# Reading a Nanobody's Interface with a BRCT Domain

How can a binder grip a surface where greasy side chains lie among charged groups and flexible loops? Covering nonpolar atoms is generally favorable, but burying polar ones costs them their water, a loss that new hydrogen bonds must repay. The target posing this problem is a BRCT domain-containing protein from Vagococcus, possibly just one domain of it, and the binder is a nanobody.

Target sequence: MNIKNETVVFTGTLITMSRKQAQALVFSLGGKIQKNISKSTTILVVGNLQGDLFTEKVSSKKIETAIKINDKQESIKMIDEKTFFSLIKDNLYLLHSNL

Starting nanobody: QVQLVESGGGLVQAGGSLRLSCAASGRTSSIKTMGWFRQAPGKEREFVAAINWSDGSTYYADSVKGRFTISRDNAKNTVYLQMNSLKPEDTAVYYCAATFIEIGSPPNAGYYQYWGQGTQVTVSS

Computed backbone of the complex, before any changes:
Amino acid sequence: MNIKNETVVFTGTLITMSRKQAQALVFSLGGKIQKNISKSTTILVVGNLQGDLFTEKVSSKKIETAIKINDKQESIKMIDEKTFFSLIKDNLYLLHSNL
Amino acid sequence: QVQLVESGGGLVQAGGSLRLSCAASGRTSSIKTMGWFRQAPGKEREFVAAINWSDGSTYYADSVKGRFTISRDNAKNTVYLQMNSLKPEDTAVYYCAATFIEIGSPPNAGYYQYWGQGTQVTVSS
Repeated sequence: MNIKNETVVFTGTLITMSRKQAQALVFSLGGKIQKNISKSTTILVVGNLQGDLFTEKVSSKKIETAIKINDKQESIKMIDEKTFFSLIKDNLYLLHSNL
Repeated sequence: QVQLVESGGGLVQAGGSLRLSCAASGRTSSIKTMGWFRQAPGKEREFVAAINWSDGSTYYADSVKGRFTISRDNAKNTVYLQMNSLKPEDTAVYYCAATFIEIGSPPNAGYYQYWGQGTQVTVSS
């Protein structure tokens, strides 16, 4: 997956970095950033949604919206923070391999 | 949008085996990960095992590693939990769970949107 073709939205809190730092990584790799889910969104990065009670239903409006859009067009990939880091790592490898 | 139905629970003696099944229906093509959680009376729900739909990667709680095996039958949209060398401590209600989120850290119950009703597993000493 090449980040330059992706439009990324974040929800929840990342463990490893601030939202601004994560957005800067996406931008630096040529990706687009949005505050809110839209039909042009291609990736939703899901961080912690507050609270340490993982047995409670954890939901955000962004996750619900992404599911509704995907019912119609299957266009938004939802990923966790570790998967987001793997995506960044893979894109850095792509850049390095083209030197 | 996804319905999950567990089966295969029951009563078994310590050292025995059981195989749990979880059949998914509905919007199954969007599932990215399925897993098993369990809850014993008076305890918090805990992660047991998960399988990533795309690459088949599996994850296990330390307490079940080497004894439990999670697997998937793609044609039947079904996930299995083979439980061997069962201990009384494994006694719990086992819940199947599914998510549309591609997850690299599967122990987090908060990423799972769809849950089954649960199936009781009782391991007698």

All structures here are models, and every verdict on binding is a prediction from a computed interface score, not a measurement. Numbering runs sequentially along each chain, without an antibody scheme. Each trial edits the nanobody and is compared with the reference, the best design so far, which is initially the starting sequence.

## CDR1 and CDR3 along the target's face

Binder Ser30 in CDR1 hydrogen-bonds to target Glu74. In CDR3, Ile103 rests against target Asp80, while Tyr111 covers target Val46 and Asp80 and bonds to the Val46 backbone. What follows from changing serine 30 to glycine, isoleucine 103 to tyrosine and tyrosine 111 to serine?

Prediction: The design is far inferior by the score. Gly30 and Ser111 keep no lasting contact, and Tyr103 lies against target Thr83. The nanobody shifts, breaking backbone hydrogen bonds from its residues 102 and 104 to target Asp80 and from 102 to Thr83. No single edit can be blamed.

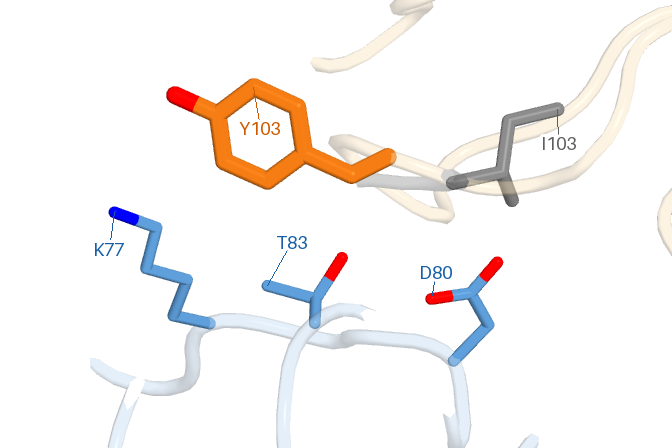
Isoleucine 103 to tyrosine near target Lys77, Asp80 and Thr83, with the old side chain gray, the new one orange and target residues blue. Each close-up shows one of several predicted models, with close polar atoms joined by dashes; a bond that most other predictions lack is treated as absent in the text.

Binder Glu102 pairs its backbone with those of target Met78 and Asp80, and both touches and bonds to Thr83. Does reversing the charge, glutamate 102 to arginine, matter?

Prediction: The edit is predicted to be tolerated, and the reference stays. The Thr83 contacts go, but the backbone pairing survives, suggesting that the main chain does the important work here.

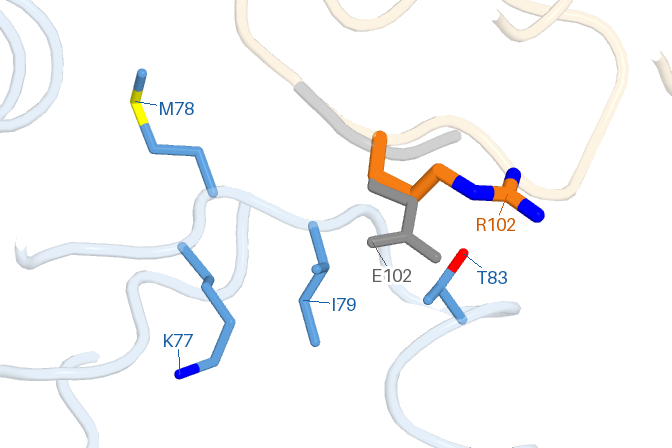
Glutamate 102 to arginine, with target Lys77, Met78, Ile79 and Thr83.

Binder Asn108 in CDR3 only grazes target Asn48. What comes of changing asparagine 108 to glycine?

Prediction: The score is essentially unchanged, so the edit is not kept. Gly108 has no persistent partner, while binder Tyr111 picks up target Gly47 and binder Gln113 meets target Ile63. The asparagine probably contributes little.

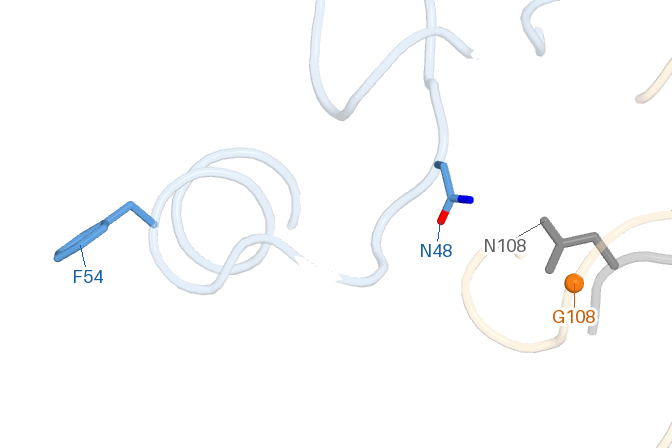
Asparagine 108 to glycine, with target Asn48 and Phe54.

Binder Arg27 in CDR1 lies along target Asn70 and Asp71, bonding to the backbone of the former and forming a salt bridge with the latter. How does arginine 27 to histidine fare?

Prediction: Histidine is expected to be tolerated, without displacing the reference. It retains just a hydrogen bond to target Asp71. Salt bridges at an exposed edge compete with water, which may explain why this one is dispensable.

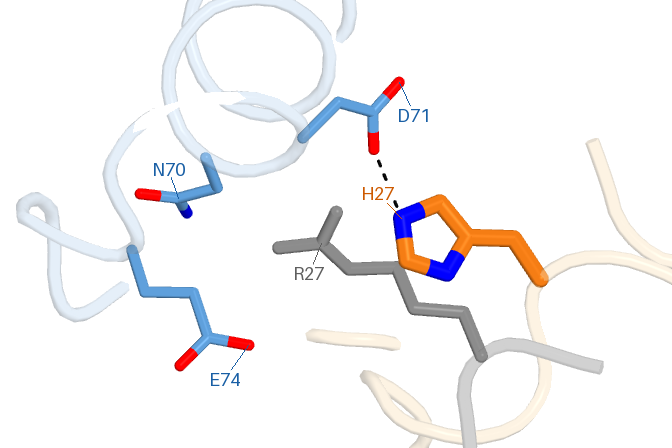
Arginine 27 to histidine, with target Asn70, Asp71 and Glu74.

## CDR3 beside target Asp80 and Thr83

Binder Ile103 leans on target Asp80. What happens when a methyl group moves, changing isoleucine 103 to leucine?

Prediction: Leucine is superior by the score and enters the reference. It touches the same target residue, so the contacts do not explain the gain. Branching farther from the backbone may let the loop settle more comfortably.

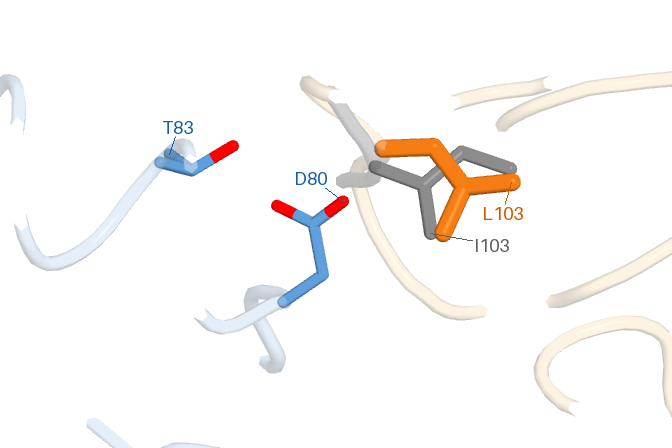
Isoleucine 103 to leucine, with target Asp80 and Thr83.

The backbone of binder Gly104 hydrogen-bonds to target Asp80 and Thr83. What is the effect of glycine 104 to serine?

Prediction: The edit is predicted to be damaging and is dropped. Ser104 keeps the backbone bond to target Asp80, meets Lys82 and bonds to Thr83, though no longer through its backbone. Glycine allows close approaches and unusual backbone angles, which this stretch may need.

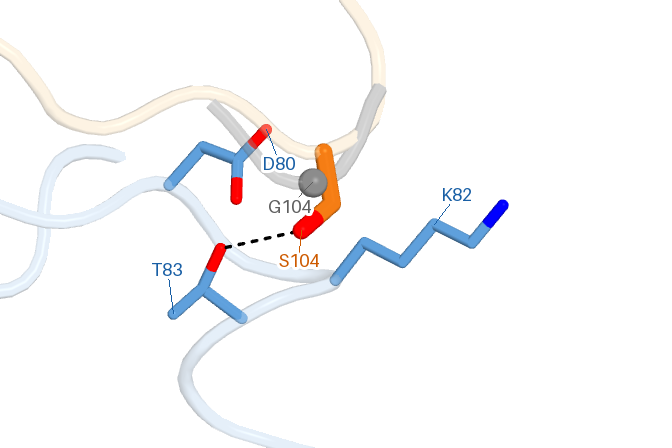
Glycine 104 to serine, with target Asp80, Lys82 and Thr83.

## The flanks of CDR3 and their surroundings

Binder Tyr112 makes only glancing contact with target Val58. Where does tyrosine 112 to lysine lead?

Prediction: The result is inferior by the score, and tyrosine stays. Lys112 reaches target Ile63 and forms a salt bridge with Glu64, but neighboring binder Tyr111 loses its contact with target Asp80 and its bond to the Val46 backbone. The ring at 112 may help shape the loop in a way that a new charge pair cannot replace.

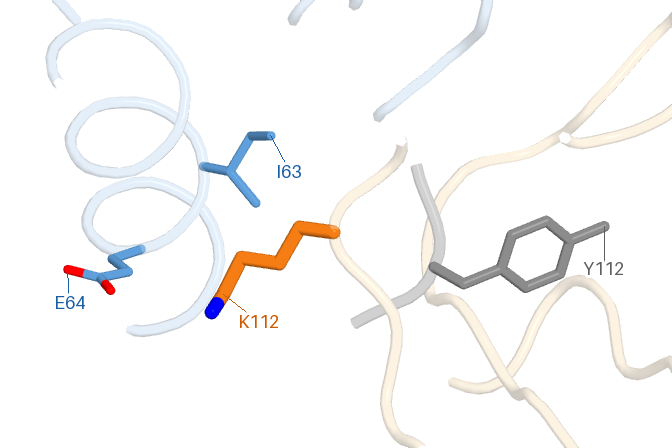
Tyrosine 112 to lysine, with target Ile63 and Glu64 and the old binder overlaid on the new pose.

Binder Arg27 pairs with target Asp71, Phe100 in CDR3 sits against target Ile67 and Met78, and Tyr112 skims target Val58. What about arginine 27 to valine, phenylalanine 100 to methionine and tyrosine 112 to glycine together?

Prediction: This combination is expected to be damaging and is set aside. Met100 keeps both nonpolar partners, whereas Val27 and Gly112 hold on to nothing. The result fits a supporting role for Tyr112, but the edits cannot be separated.

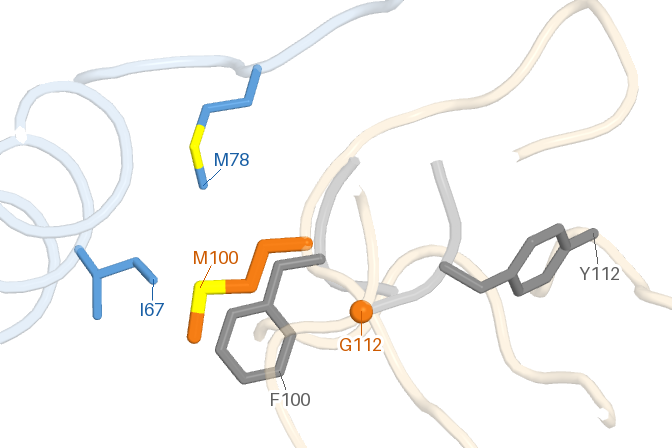
Phenylalanine 100 to methionine and tyrosine 112 to glycine, with target Ile67 and Met78.

Binder Gly110 in CDR3 lightly brushes target Lys57 and Val58. How does the design respond to changing glycine 110 to glutamine?

Prediction: Glutamine is predicted to be advantageous and is carried forward. It hydrogen-bonds to target Asn48 and to the backbone of Leu49 and Gln50, while nestling against those last two residues. Binder Tyr111 again gives up its Val46 bond and Asp80 contact, so that loss need not be decisive. A long, neutral amide probably suits the target loop's exposed polar groups.

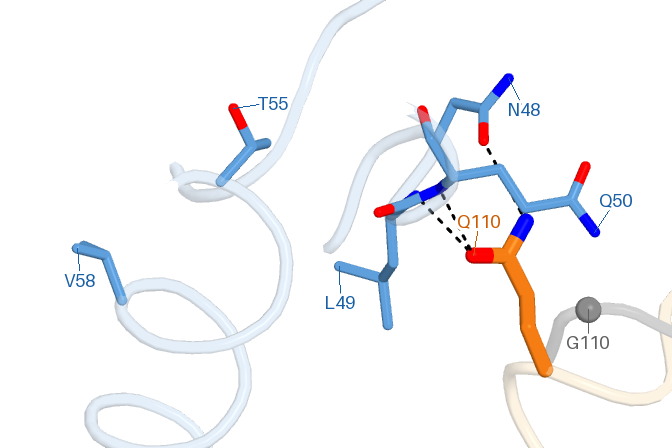
Glycine 110 to glutamine, with target Asn48, Leu49, Gln50, Thr55 and Val58.

## The target's 77–80 segment and the helix at 67–71

Binder Phe100 now touches target Ile67, Ile101 fits against target Val46, Met78 and Ile79, and Pro107 has no regular partner. What results from phenylalanine 100 to leucine, isoleucine 101 to methionine and proline 107 to serine?

Prediction: The design is superior by the score, and all three edits join the reference. Leu100 stays on target Ile67, Met101 adds target Asp80 to its predecessor's contacts, and Ser107 remains free. Binder Glu102 moves from target Thr83 to lie against Lys77. Flexible methionine may fill the nonpolar patch better, though the credit cannot be assigned to one edit.

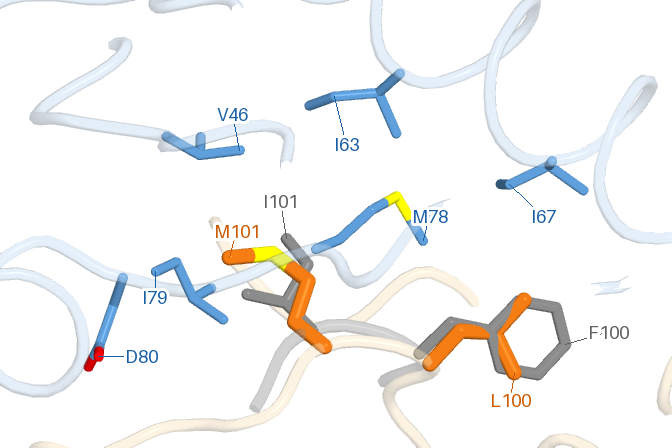
Isoleucine 101 to methionine and phenylalanine 100 to leucine, with target Val46, Ile63, Ile67, Met78, Ile79 and Asp80.

Binder Leu103 lies against target Asp80. How does a polar group of similar size compare, in leucine 103 to asparagine?

Prediction: Asparagine is inferior by the score, so leucine remains. Asn103 still touches target Asp80, but the backbones of binder Glu102 and Gly104 lose their bonds to target Thr83, and that of binder Ser105 loses its bond to Asp80. Leucine's shape and nonpolar bulk may position and shelter this network.

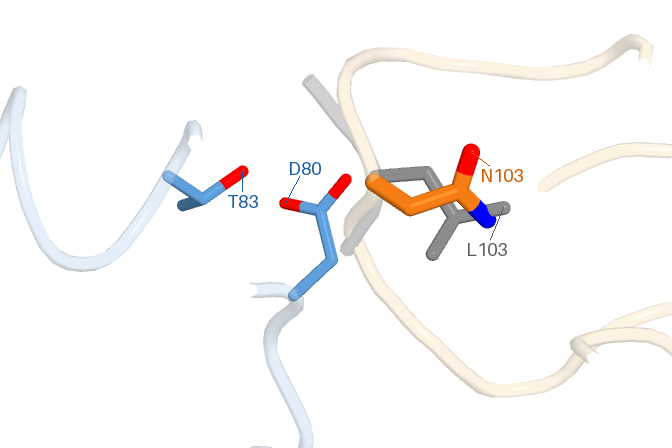
Leucine 103 to asparagine, with target Asp80 and Thr83.

Binder Glu102 now forms a salt bridge with target Lys77, alongside its backbone bonds to Met78, Asp80 and Thr83. What does shortening glutamate 102 to aspartate do?

Prediction: The score holds level, and the reference stands. Asp102 preserves all these interactions, presumably because the flexible target lysine can meet either acid.

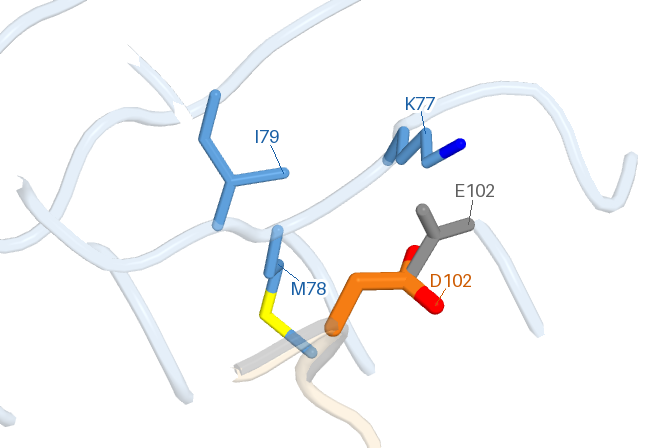
Glutamate 102 to aspartate, with target Lys77, Met78 and Ile79.

Binder Arg27 now rests on target Asp71 and bonds to its backbone. What follows from arginine 27 to asparagine?

Prediction: The edit is predicted to be tolerated but is not adopted. Asn27 scarcely reaches target Asp71, further evidence that this contact adds little.

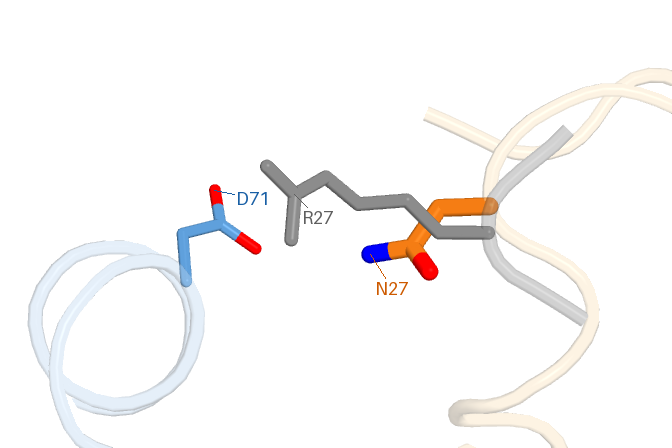
Arginine 27 to asparagine, with target Asp71.

Binder Leu100 contacts target Ile67. What happens if the ring returns, with leucine 100 to phenylalanine?

Prediction: The two are comparable by the score, and leucine is retained. Phe100 also meets target Ile67, so either nonpolar shape seems adequate. The earlier three-edit gain therefore more likely comes from binder Met101, Ser107 or both.

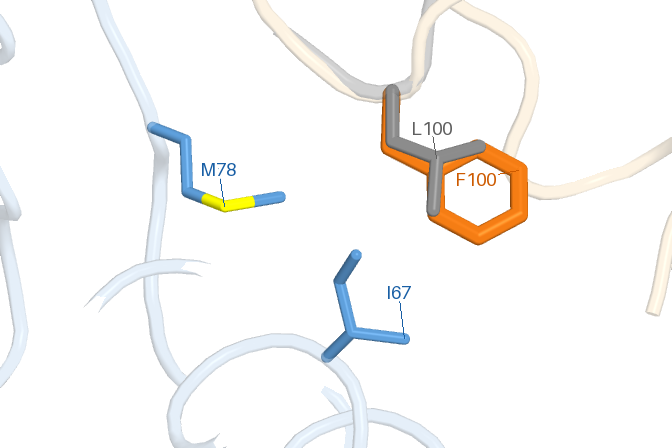
Leucine 100 to phenylalanine, with target Ile67 and Met78.

With binder Arg27 touching target Asp71 and bonding to its backbone, how does arginine 27 to lysine compare?

Prediction: Lysine is expected to be tolerated, leaving the reference as it is. It keeps the backbone bond and forms a salt bridge with target Asp71. As with histidine, the presence or absence of that charge pair appears to matter little.

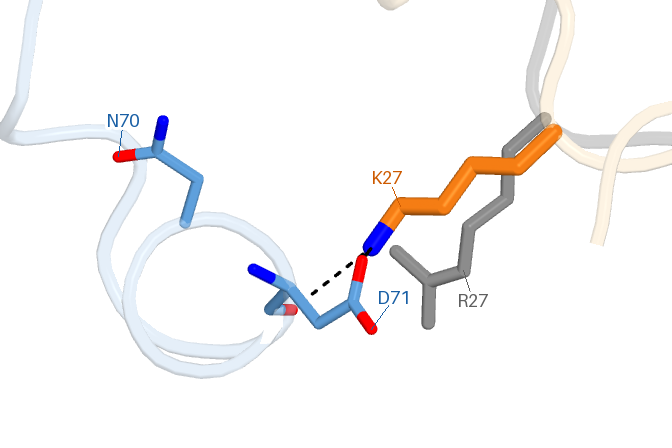
Arginine 27 to lysine, with target Asn70 and Asp71.

## CDR3 against target Val46, Gly47 and Lys77

Binder Tyr111 now covers target Val46 and Gly47 and hydrogen-bonds to the Gly47 backbone. What is the outcome of tyrosine 111 to valine?

Prediction: Valine is predicted to be damaging and is discarded. Like serine earlier, it makes no sustained contact. This position probably needs tyrosine's reach, with a broad ring for packing and a hydroxyl for bonding.

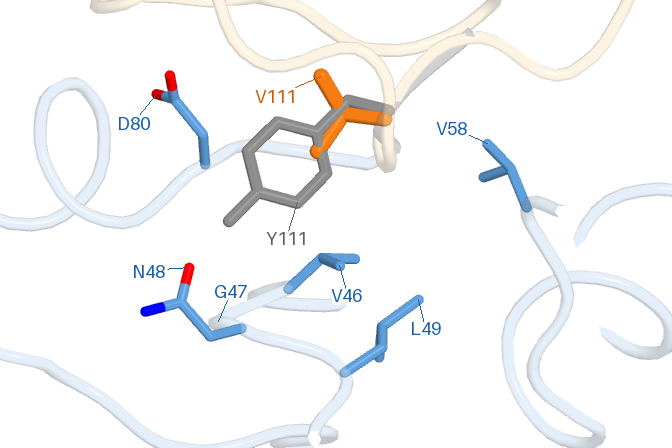
Tyrosine 111 to valine, with target Val46, Gly47, Asn48, Leu49, Val58 and Asp80.

Binder Glu102 has its salt bridge to target Lys77 and its backbone bonds to Met78, Asp80 and Thr83. What does removing the charge, glutamate 102 to glutamine, do?

Prediction: The score hardly moves, and glutamate stays. Gln102 leaves target Lys77 and settles against Thr83, keeping every backbone bond. Acidic, basic and neutral residues all serve here, which points to the main chain as the anchor.

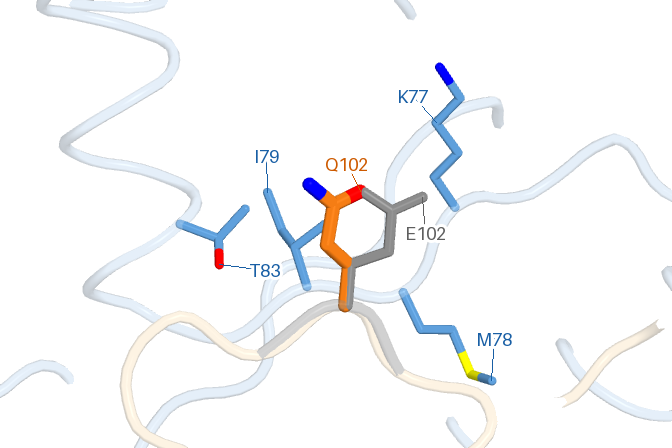
Glutamate 102 to glutamine, with target Lys77, Met78, Ile79 and Thr83.

## What the target asks of a binder

The best design carries Leu100, Met101, Leu103, Ser107 and Gln110 as its differences from the start, all in CDR3. It is far superior to the starting nanobody by the score, and its interface is modelled with confidence.

Final nanobody: QVQLVESGGGLVQAGGSLRLSCAASGRTSSIKTMGWFRQAPGKEREFVAAINWSDGSTYYADSVKGRFTISRDNAKNTVYLQMNSLKPEDTAVYYCAATLMELGSPSNAQYYQYWGQGTQVTVSS

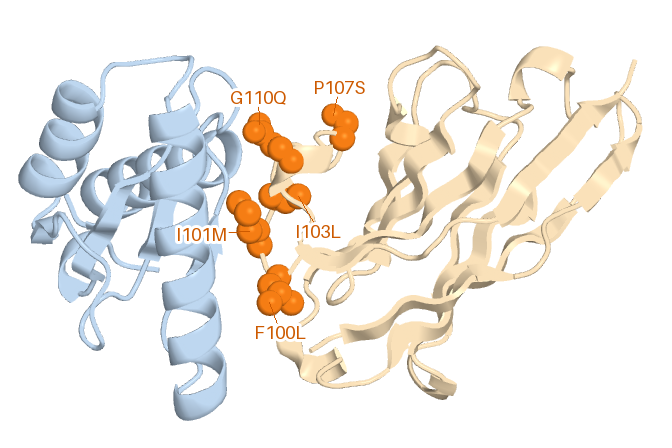
The whole final complex, with the target pale blue, the binder pale orange and side chains that differ from the start as orange spheres.

The predictions favor a CDR3 whose backbone pairs with the target's strand edge at Met78 and Asp80 and also bonds to Thr83. Binder position 102 supplies that pairing and accepts varied polar side chains. Next to it, leucine is preferred at 103 and glycine at 104.

They also favor nonpolar cover nearby: leucine or phenylalanine at binder position 100 against target Ile67, and a hydrophobic residue at 101 against target Val46, Met78 and Ile79. Methionine serves there in the best design, although it is never tested alone. Toward the target's 46–50 stretch, the preferred binder residues are glutamine at 110 for hydrogen bonding and tyrosine at 111 for reach and packing.

The models argue against shrinking binder Tyr111, replacing Tyr112, or placing asparagine at 103 or serine at 104. Salt bridges from binder positions 27 and 102 bring little predicted benefit, so this target appears to reward backbone pairing and well-fitted side chains more than charge matching.